Side-chain substitutions in a minibinder against a PknH-like protein

The starting design was a 63-residue minibinder with three helices, modelled against a PknH-like extracellular domain-containing protein from an unclassified Frigoribacterium.

Target sequence, possibly one domain of the protein: MSIPTDCTDIVDAATYAATMGDAPLNDPAYFGRPMGAVTPTAPPADADLRDVVAAGDRLRCGWADVRADITGLFANVGTVDAETAAAYPAWLAEKREPTSVFWLDGVVYDCSEAYGGTLCQYVTTDPMYGVDMADTVLVRDDVVVTVTQRNVPTDDLMGSIVTRLWG

Starting binder: MLSKKEIKEYLREIAREFGKPSRGTIFNIVWVYFTGSAMTLAEAKMAKEIAEELAEEFEKENQ

Modelled complex:
């Protein structure tokens, strides 16, 4: 298993062309945190498991043009300790009010075995724009891969990422 | 990390480049700044506050 240091290597070239296309990658004008290859940090005090996972990020990828309406694709790859890896799928699947990205309430992840790990996903319609939205999380070994998609194809992007990381 | 005030001012200036940005455009600008769903809990609360406040400001100006 190897985590790339360049977001353009996270999937094969054909998948990149079909899914990301010409979308700007990690444009520093629009992101408030370091993107690309990053060093894990200490999670905040009182962090929930989502915050612990985010603190473990080693690669952060964002394909977004804020001038283009209602479209974004994010992929993050990081590492966690064994306790977090064991707990995270159940934590995602638990019915609770999530800390949503402003307007998403009541979503519940559905978890199953896939890609040599536990795959958790929700798929919904963005209530503001009526566009497809998905959040997909793979926990395999000590690695967490998170893919967030809004108004982009939701086809098997995780499978392409898994092939690059483990393949 | 920058303060809420500093982040809000920065994002207001980005939003002004769109002329009369919709609520959805403002929310998208803020969502991208905080890296979508990869936010910490504290960041998600701040992002929501900034997005709602900026949306209200621009809605009043567009009346």

Every structure and every effect on binding described here was computed, not measured.

Binder helix 2 lay at the centre of the interface, with F27, V30 and W31 around target F102, and V32 against target Y30, F31, A64 and V66. The following loop ran past target R33 and F74. Helix 1 also met target Y30 and V66, while helix 3 touched target F102 and paired binder E43 with target R33. Each variant was made from, and compared with, the best design so far, called the parent sequence. All substitutions were in the binder.

1. A47I and K48Y changed neighbouring helix 3 residues that both rested on target F102. The pair was expected to hurt greatly. The variant could not be placed on the target with confidence, so crowding by the bulkier side chains was only a possible explanation.

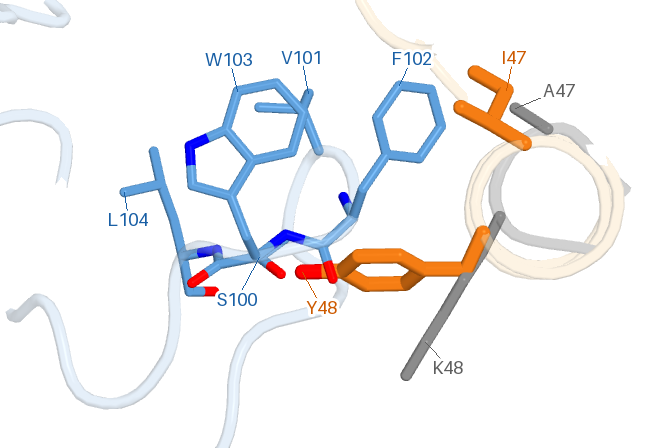
A47I and K48Y laid onto the parent's pose near target S100 to L104, with old side chains gray, new ones orange and target residues blue. These views use one predicted model apiece and draw its polar contacts as dashes; some don't hold up in repeat predictions, and the text doesn't count them.

2. F18M altered a helix 1 contact with target V66 and R67. T35G removed a loop side chain that touched target F31, M35 and F74 and hydrogen-bonded to R33. This variant was expected to help and became the parent sequence. M18 kept the same partners, G35 made little contact, and binder E17 gained a salt bridge to target R67. Glycine may have eased a tight fit, although neither substitution was tested alone.

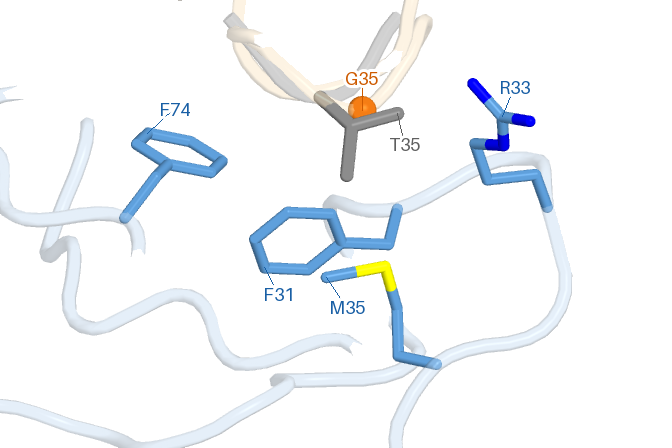
T35G beside target F31, R33, M35 and F74.

3. A38E and T40N changed the loop, where the A38 backbone hydrogen-bonded to target R33 and T40 touched target D51. Little change was expected, and the parent stayed. E38 formed a salt bridge with target R33 and a hydrogen bond to N76, while N40 bonded to target D51. Repulsion between E38 and nearby target D57 may have offset these gains.

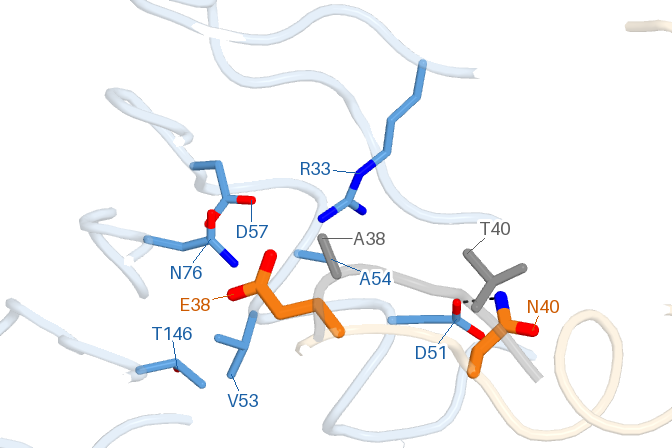
A38E and T40N with target R33, D51, D57 and N76.

4. S22R replaced a loop serine hydrogen-bonded to target Y129, and L41S a helix 3 leucine that touched target T99 and bonded through its backbone to D51. Together they were expected to help, and both were carried forward. R22 formed a salt bridge with target D69, and the S41 hydroxyl bonded to target D48 and D51. Either or both may have suited these acidic patches better.

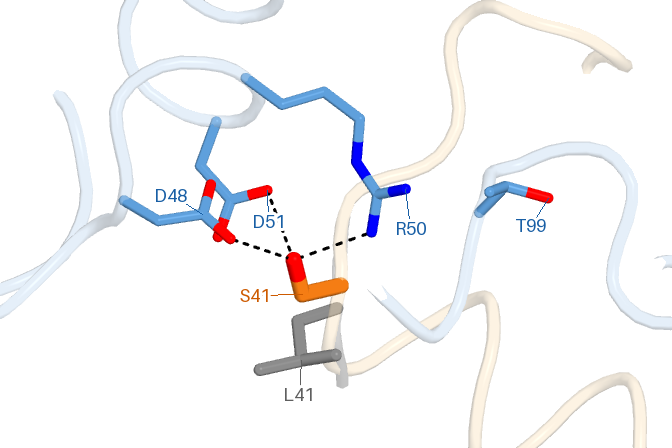
L41S near target D48, R50, D51 and T99.

5. N28M and V32F lay in helix 2. N28 had hydrogen-bonded to target R150 and the V66 backbone, and V32 had touched target Y30, F31 and V66. Predicted binding was about the same, so neither was kept. Methionine gave up the hydrogen bonds, while F32 reached target A64 and F74 but left Y30. New packing perhaps balanced the polar losses.

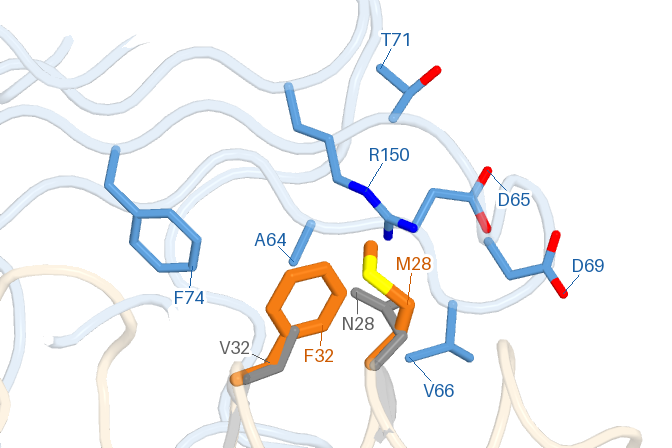
N28M and V32F among target A64, V66, D69, F74 and R150.

6. I14V shortened a helix 1 residue on target Y30, and A44M lengthened a helix 3 residue on target T99. The combination was expected to help and became the parent sequence. V14 still met target Y30, now joined by binder M18, and M44 extended across target R50, S100 and V101. Improved packing at either site could have been responsible.

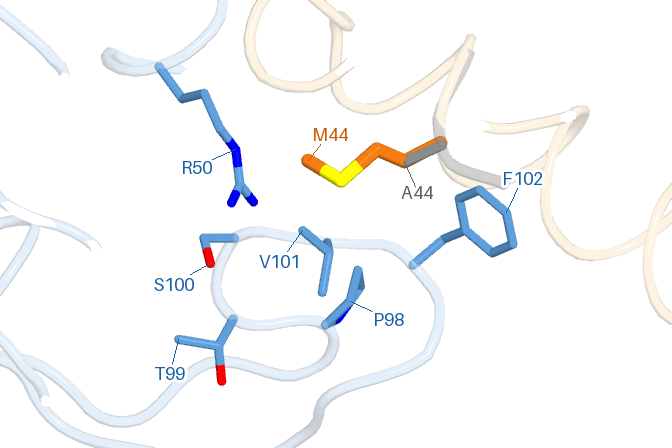
A44M beside target R50 and P98 to F102.

7. F34M changed a helix 2 residue whose backbone bonded to target R33, and T40V changed the loop contact with target D51. These substitutions were expected to hurt and were dropped. Both new residues only grazed the target. Valine resembles threonine in shape but lacks its hydroxyl, so it may have been a poorer neighbour for aspartate.

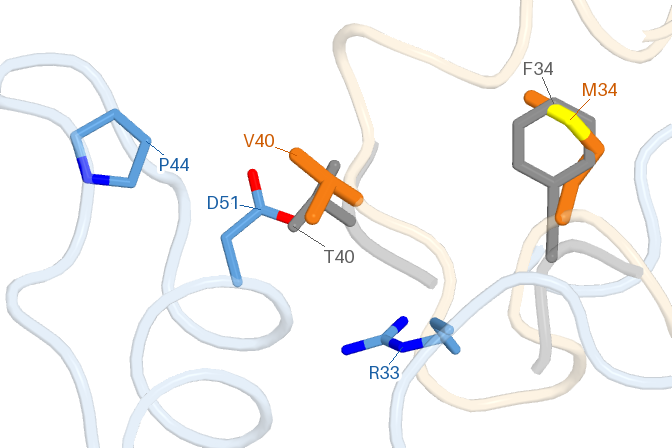
F34M and T40V with target R33, P44 and D51.

8. V14Q and R23I replaced a helix 1 contact with target Y30 and a helix 2 contact with target M128. The variant was expected to hurt. Q14 bonded to the backbone of target A29 instead, and I23 stayed on target M128. Binder M18 lost packing and R22 lost its salt bridge, suggesting that the cost spread to neighbours.

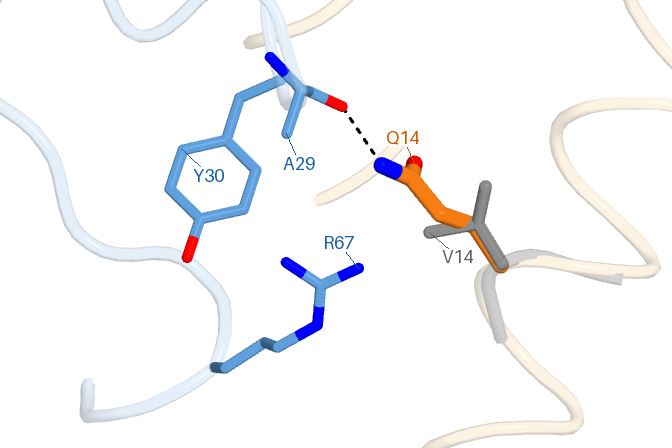
V14Q near target A29, Y30 and R67.

9. G36D and M39F enlarged two loop residues, the first barely reaching target F74 and the second lying against target F102. They were expected to hurt severely. F39 kept its partner, while D36 sat loosely by target F74, S100, V101 and T148. An unpaired charge in these partly nonpolar surroundings was a plausible cause, as was lost glycine flexibility.

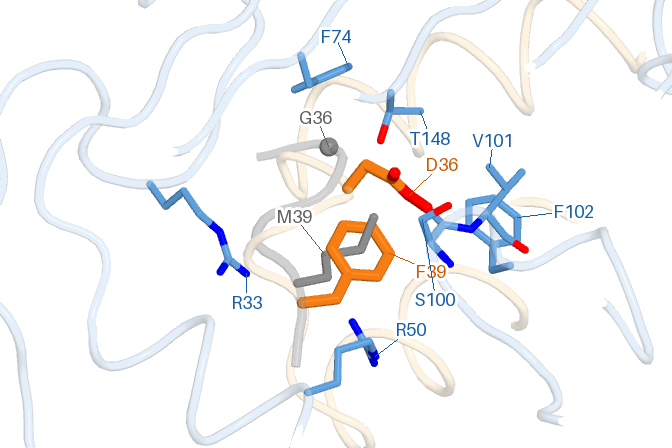
G36D and M39F among target F74, S100, V101, F102 and T148.

10. E17Q neutralized a helix 1 residue now only brushing target R67, and A47L enlarged the alanine on target F102. This pair was expected to hurt greatly. Neither new residue held a stable target contact. Together with variant 1, this suggested little room at position 47, although each variant carried a second substitution.

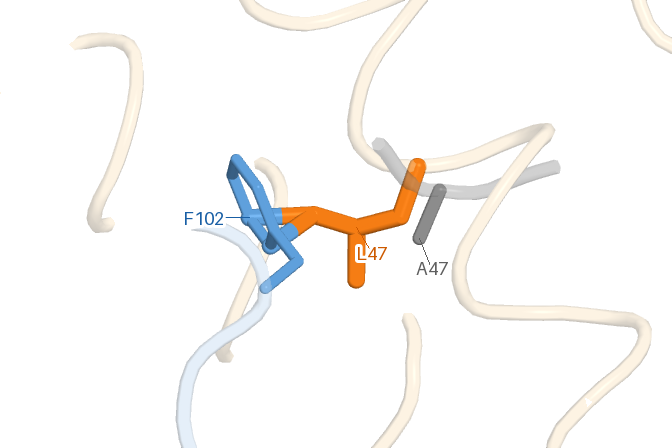
A47L beside target F102.

11. In the loop, S37G removed a hydroxyl bonded to target N76, and M39I put a branched side chain where methionine met target F102. The changes were expected to hurt. G37 made only faint contact, whereas I39 touched target S100 and F102. The missing hydrogen bond or a looser loop may have been to blame.

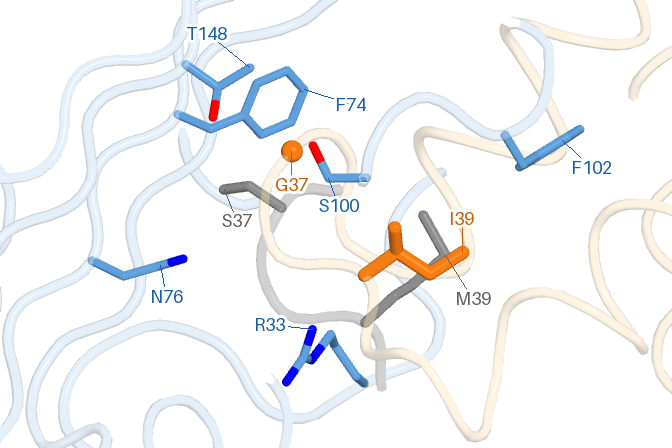
S37G and M39I with target F74, N76, S100 and F102.

12. F27Y added a hydroxyl to the helix 2 ring lying against target F102, W103 and M128. G35V replaced the loop glycine that skimmed target F31, R33, M35 and F74. The variant was expected to hurt badly. Both new residues packed against those same neighbours, so their contacts did not explain the result. Burial of the hydroxyl or strain in the loop were possibilities.

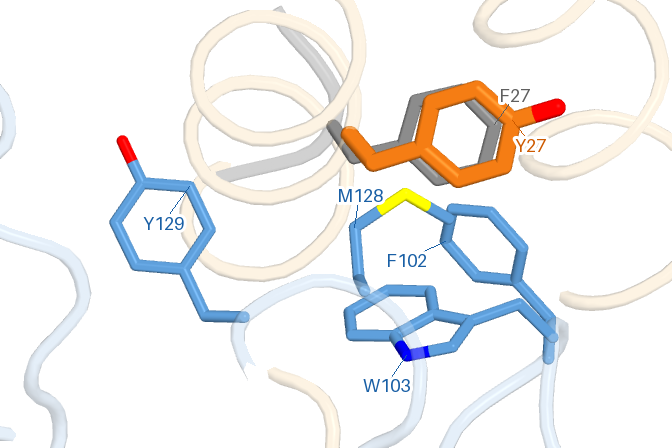
F27Y among target F102, W103, M128 and Y129.

13. V32I enlarged the helix 2 residue on target Y30, F31 and V66, while M44S shrank the helix 3 residue on target R50, S100 and V101. No clear change was expected, and the parent was retained. I32 added target A64 and D65, whereas S44 scarcely reached the surface, so a gain and a loss may have cancelled.

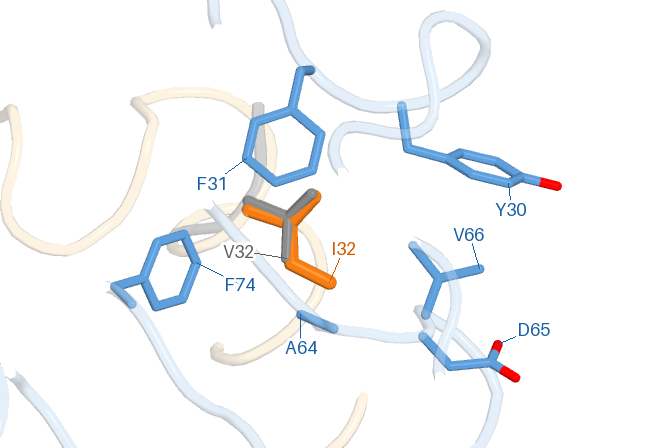
V32I near target Y30, F31, A64, D65 and V66.

14. V14D replaced the valine on target Y30, and T25I a helix 2 threonine hydrogen-bonded to target D69. Binding was predicted to stay about level, and neither was adopted. D14 and binder E17 formed salt bridges with target R67, and the I25 backbone bonded to target Y129. These may have compensated for the lost bonds to target D69, including the salt bridge from binder R22.

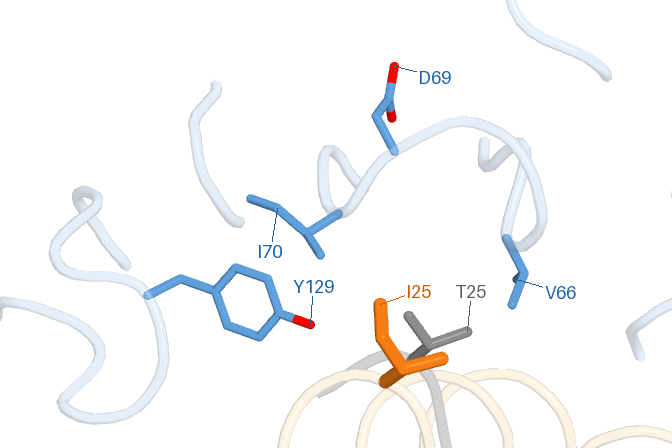
T25I with target V66, D69, I70 and Y129.

15. R23F and E43F put aromatic rings in place of the arginine on target M128 and the helix 3 glutamate paired with target R33. They were expected to hurt greatly. F23 only brushed target Y129, and F43 found no lasting partner. Losing the salt bridge probably contributed, though the contact with target M128 went too.

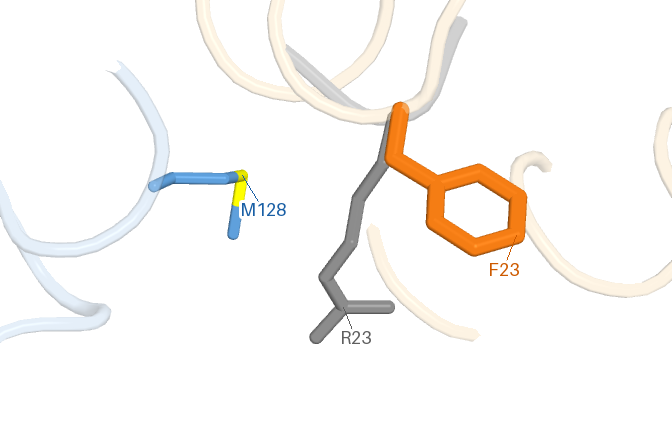
R23F beside target M128.

16. R22E reversed the loop charge paired with target D69, and R23M changed its neighbour on target M128. This variant was expected to hurt. M23 preserved the packing, but E22 made no persistent contact, and binder T25 lost its bonds to target D69. Repulsion between the two carboxylates was a likely reason.

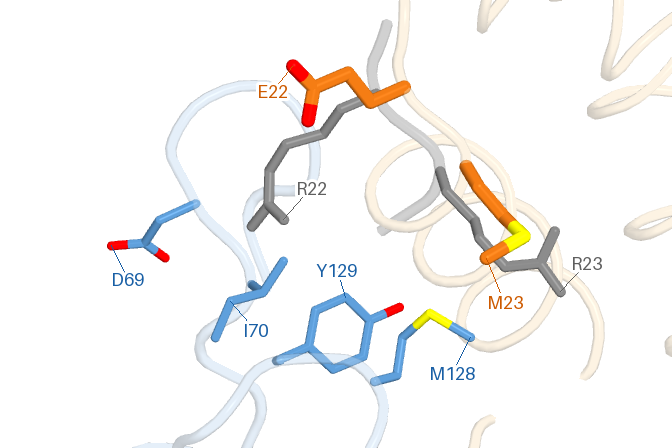
R22E and R23M near target D69, I70, M128 and Y129.

17. R23K kept a positive charge beside target M128, while E43A removed the carboxylate paired with target R33. The pair was expected to hurt severely. K23 still touched target M128, but A43 had no stable contact. As in variant 15, the lost salt bridge was the likelier cause, although every variant replacing R23 also fared worse.

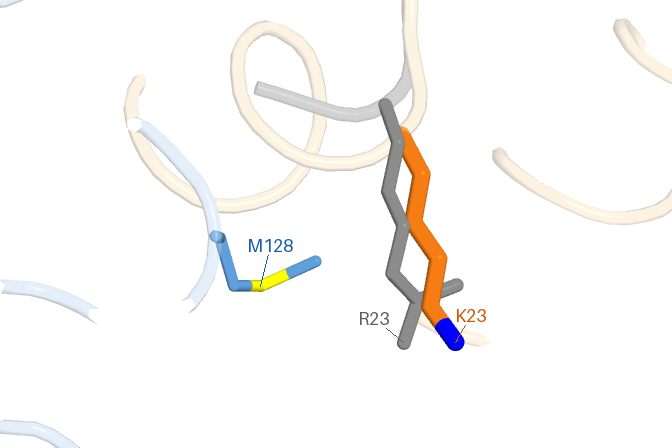
R23K beside target M128.

The best design overall was variant 6, which carried I14V, F18M, S22R, T35G, L41S and A44M. It was predicted to bind far better than the starting design, and its interface was modelled with confidence.

Final binder: MLSKKEIKEYLREVAREMGKPRRGTIFNIVWVYFGGSAMTSAEMKMAKEIAEELAEEFEKENQ

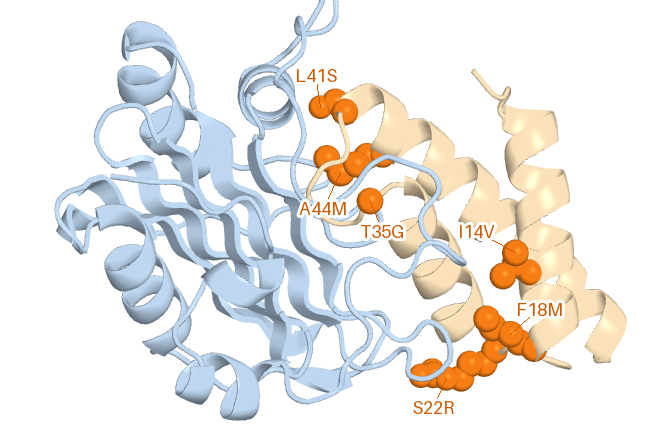
The final complex, with the target pale blue, the binder pale orange and side chains that differ from the start as orange spheres.

The predictions favored a nonpolar centre, with binder F27, V30, W31 and M39 around target F102 and a hydrophobic residue at position 32 against target F31 and V66. Around it they favored complementary polar groups: glutamate at 43 for target R33, arginine at 22 for target D69, serine at 41 for target D48 and D51, and serine at 37 for target N76. Methionines at binder positions 18 and 44 supplied packing in the best design, though position 44, like 14 and 25, could change without net cost in a suitable pairing.

The predictions also favored keeping binder positions 35, 36 and 47 small and retaining R23. They disfavored variants that removed the charge at 43, placed an acid at 22 or 36, enlarged 47, or combined tyrosine at 27 with valine at 35. Because substitutions always came in pairs, each single-position preference remained an inference.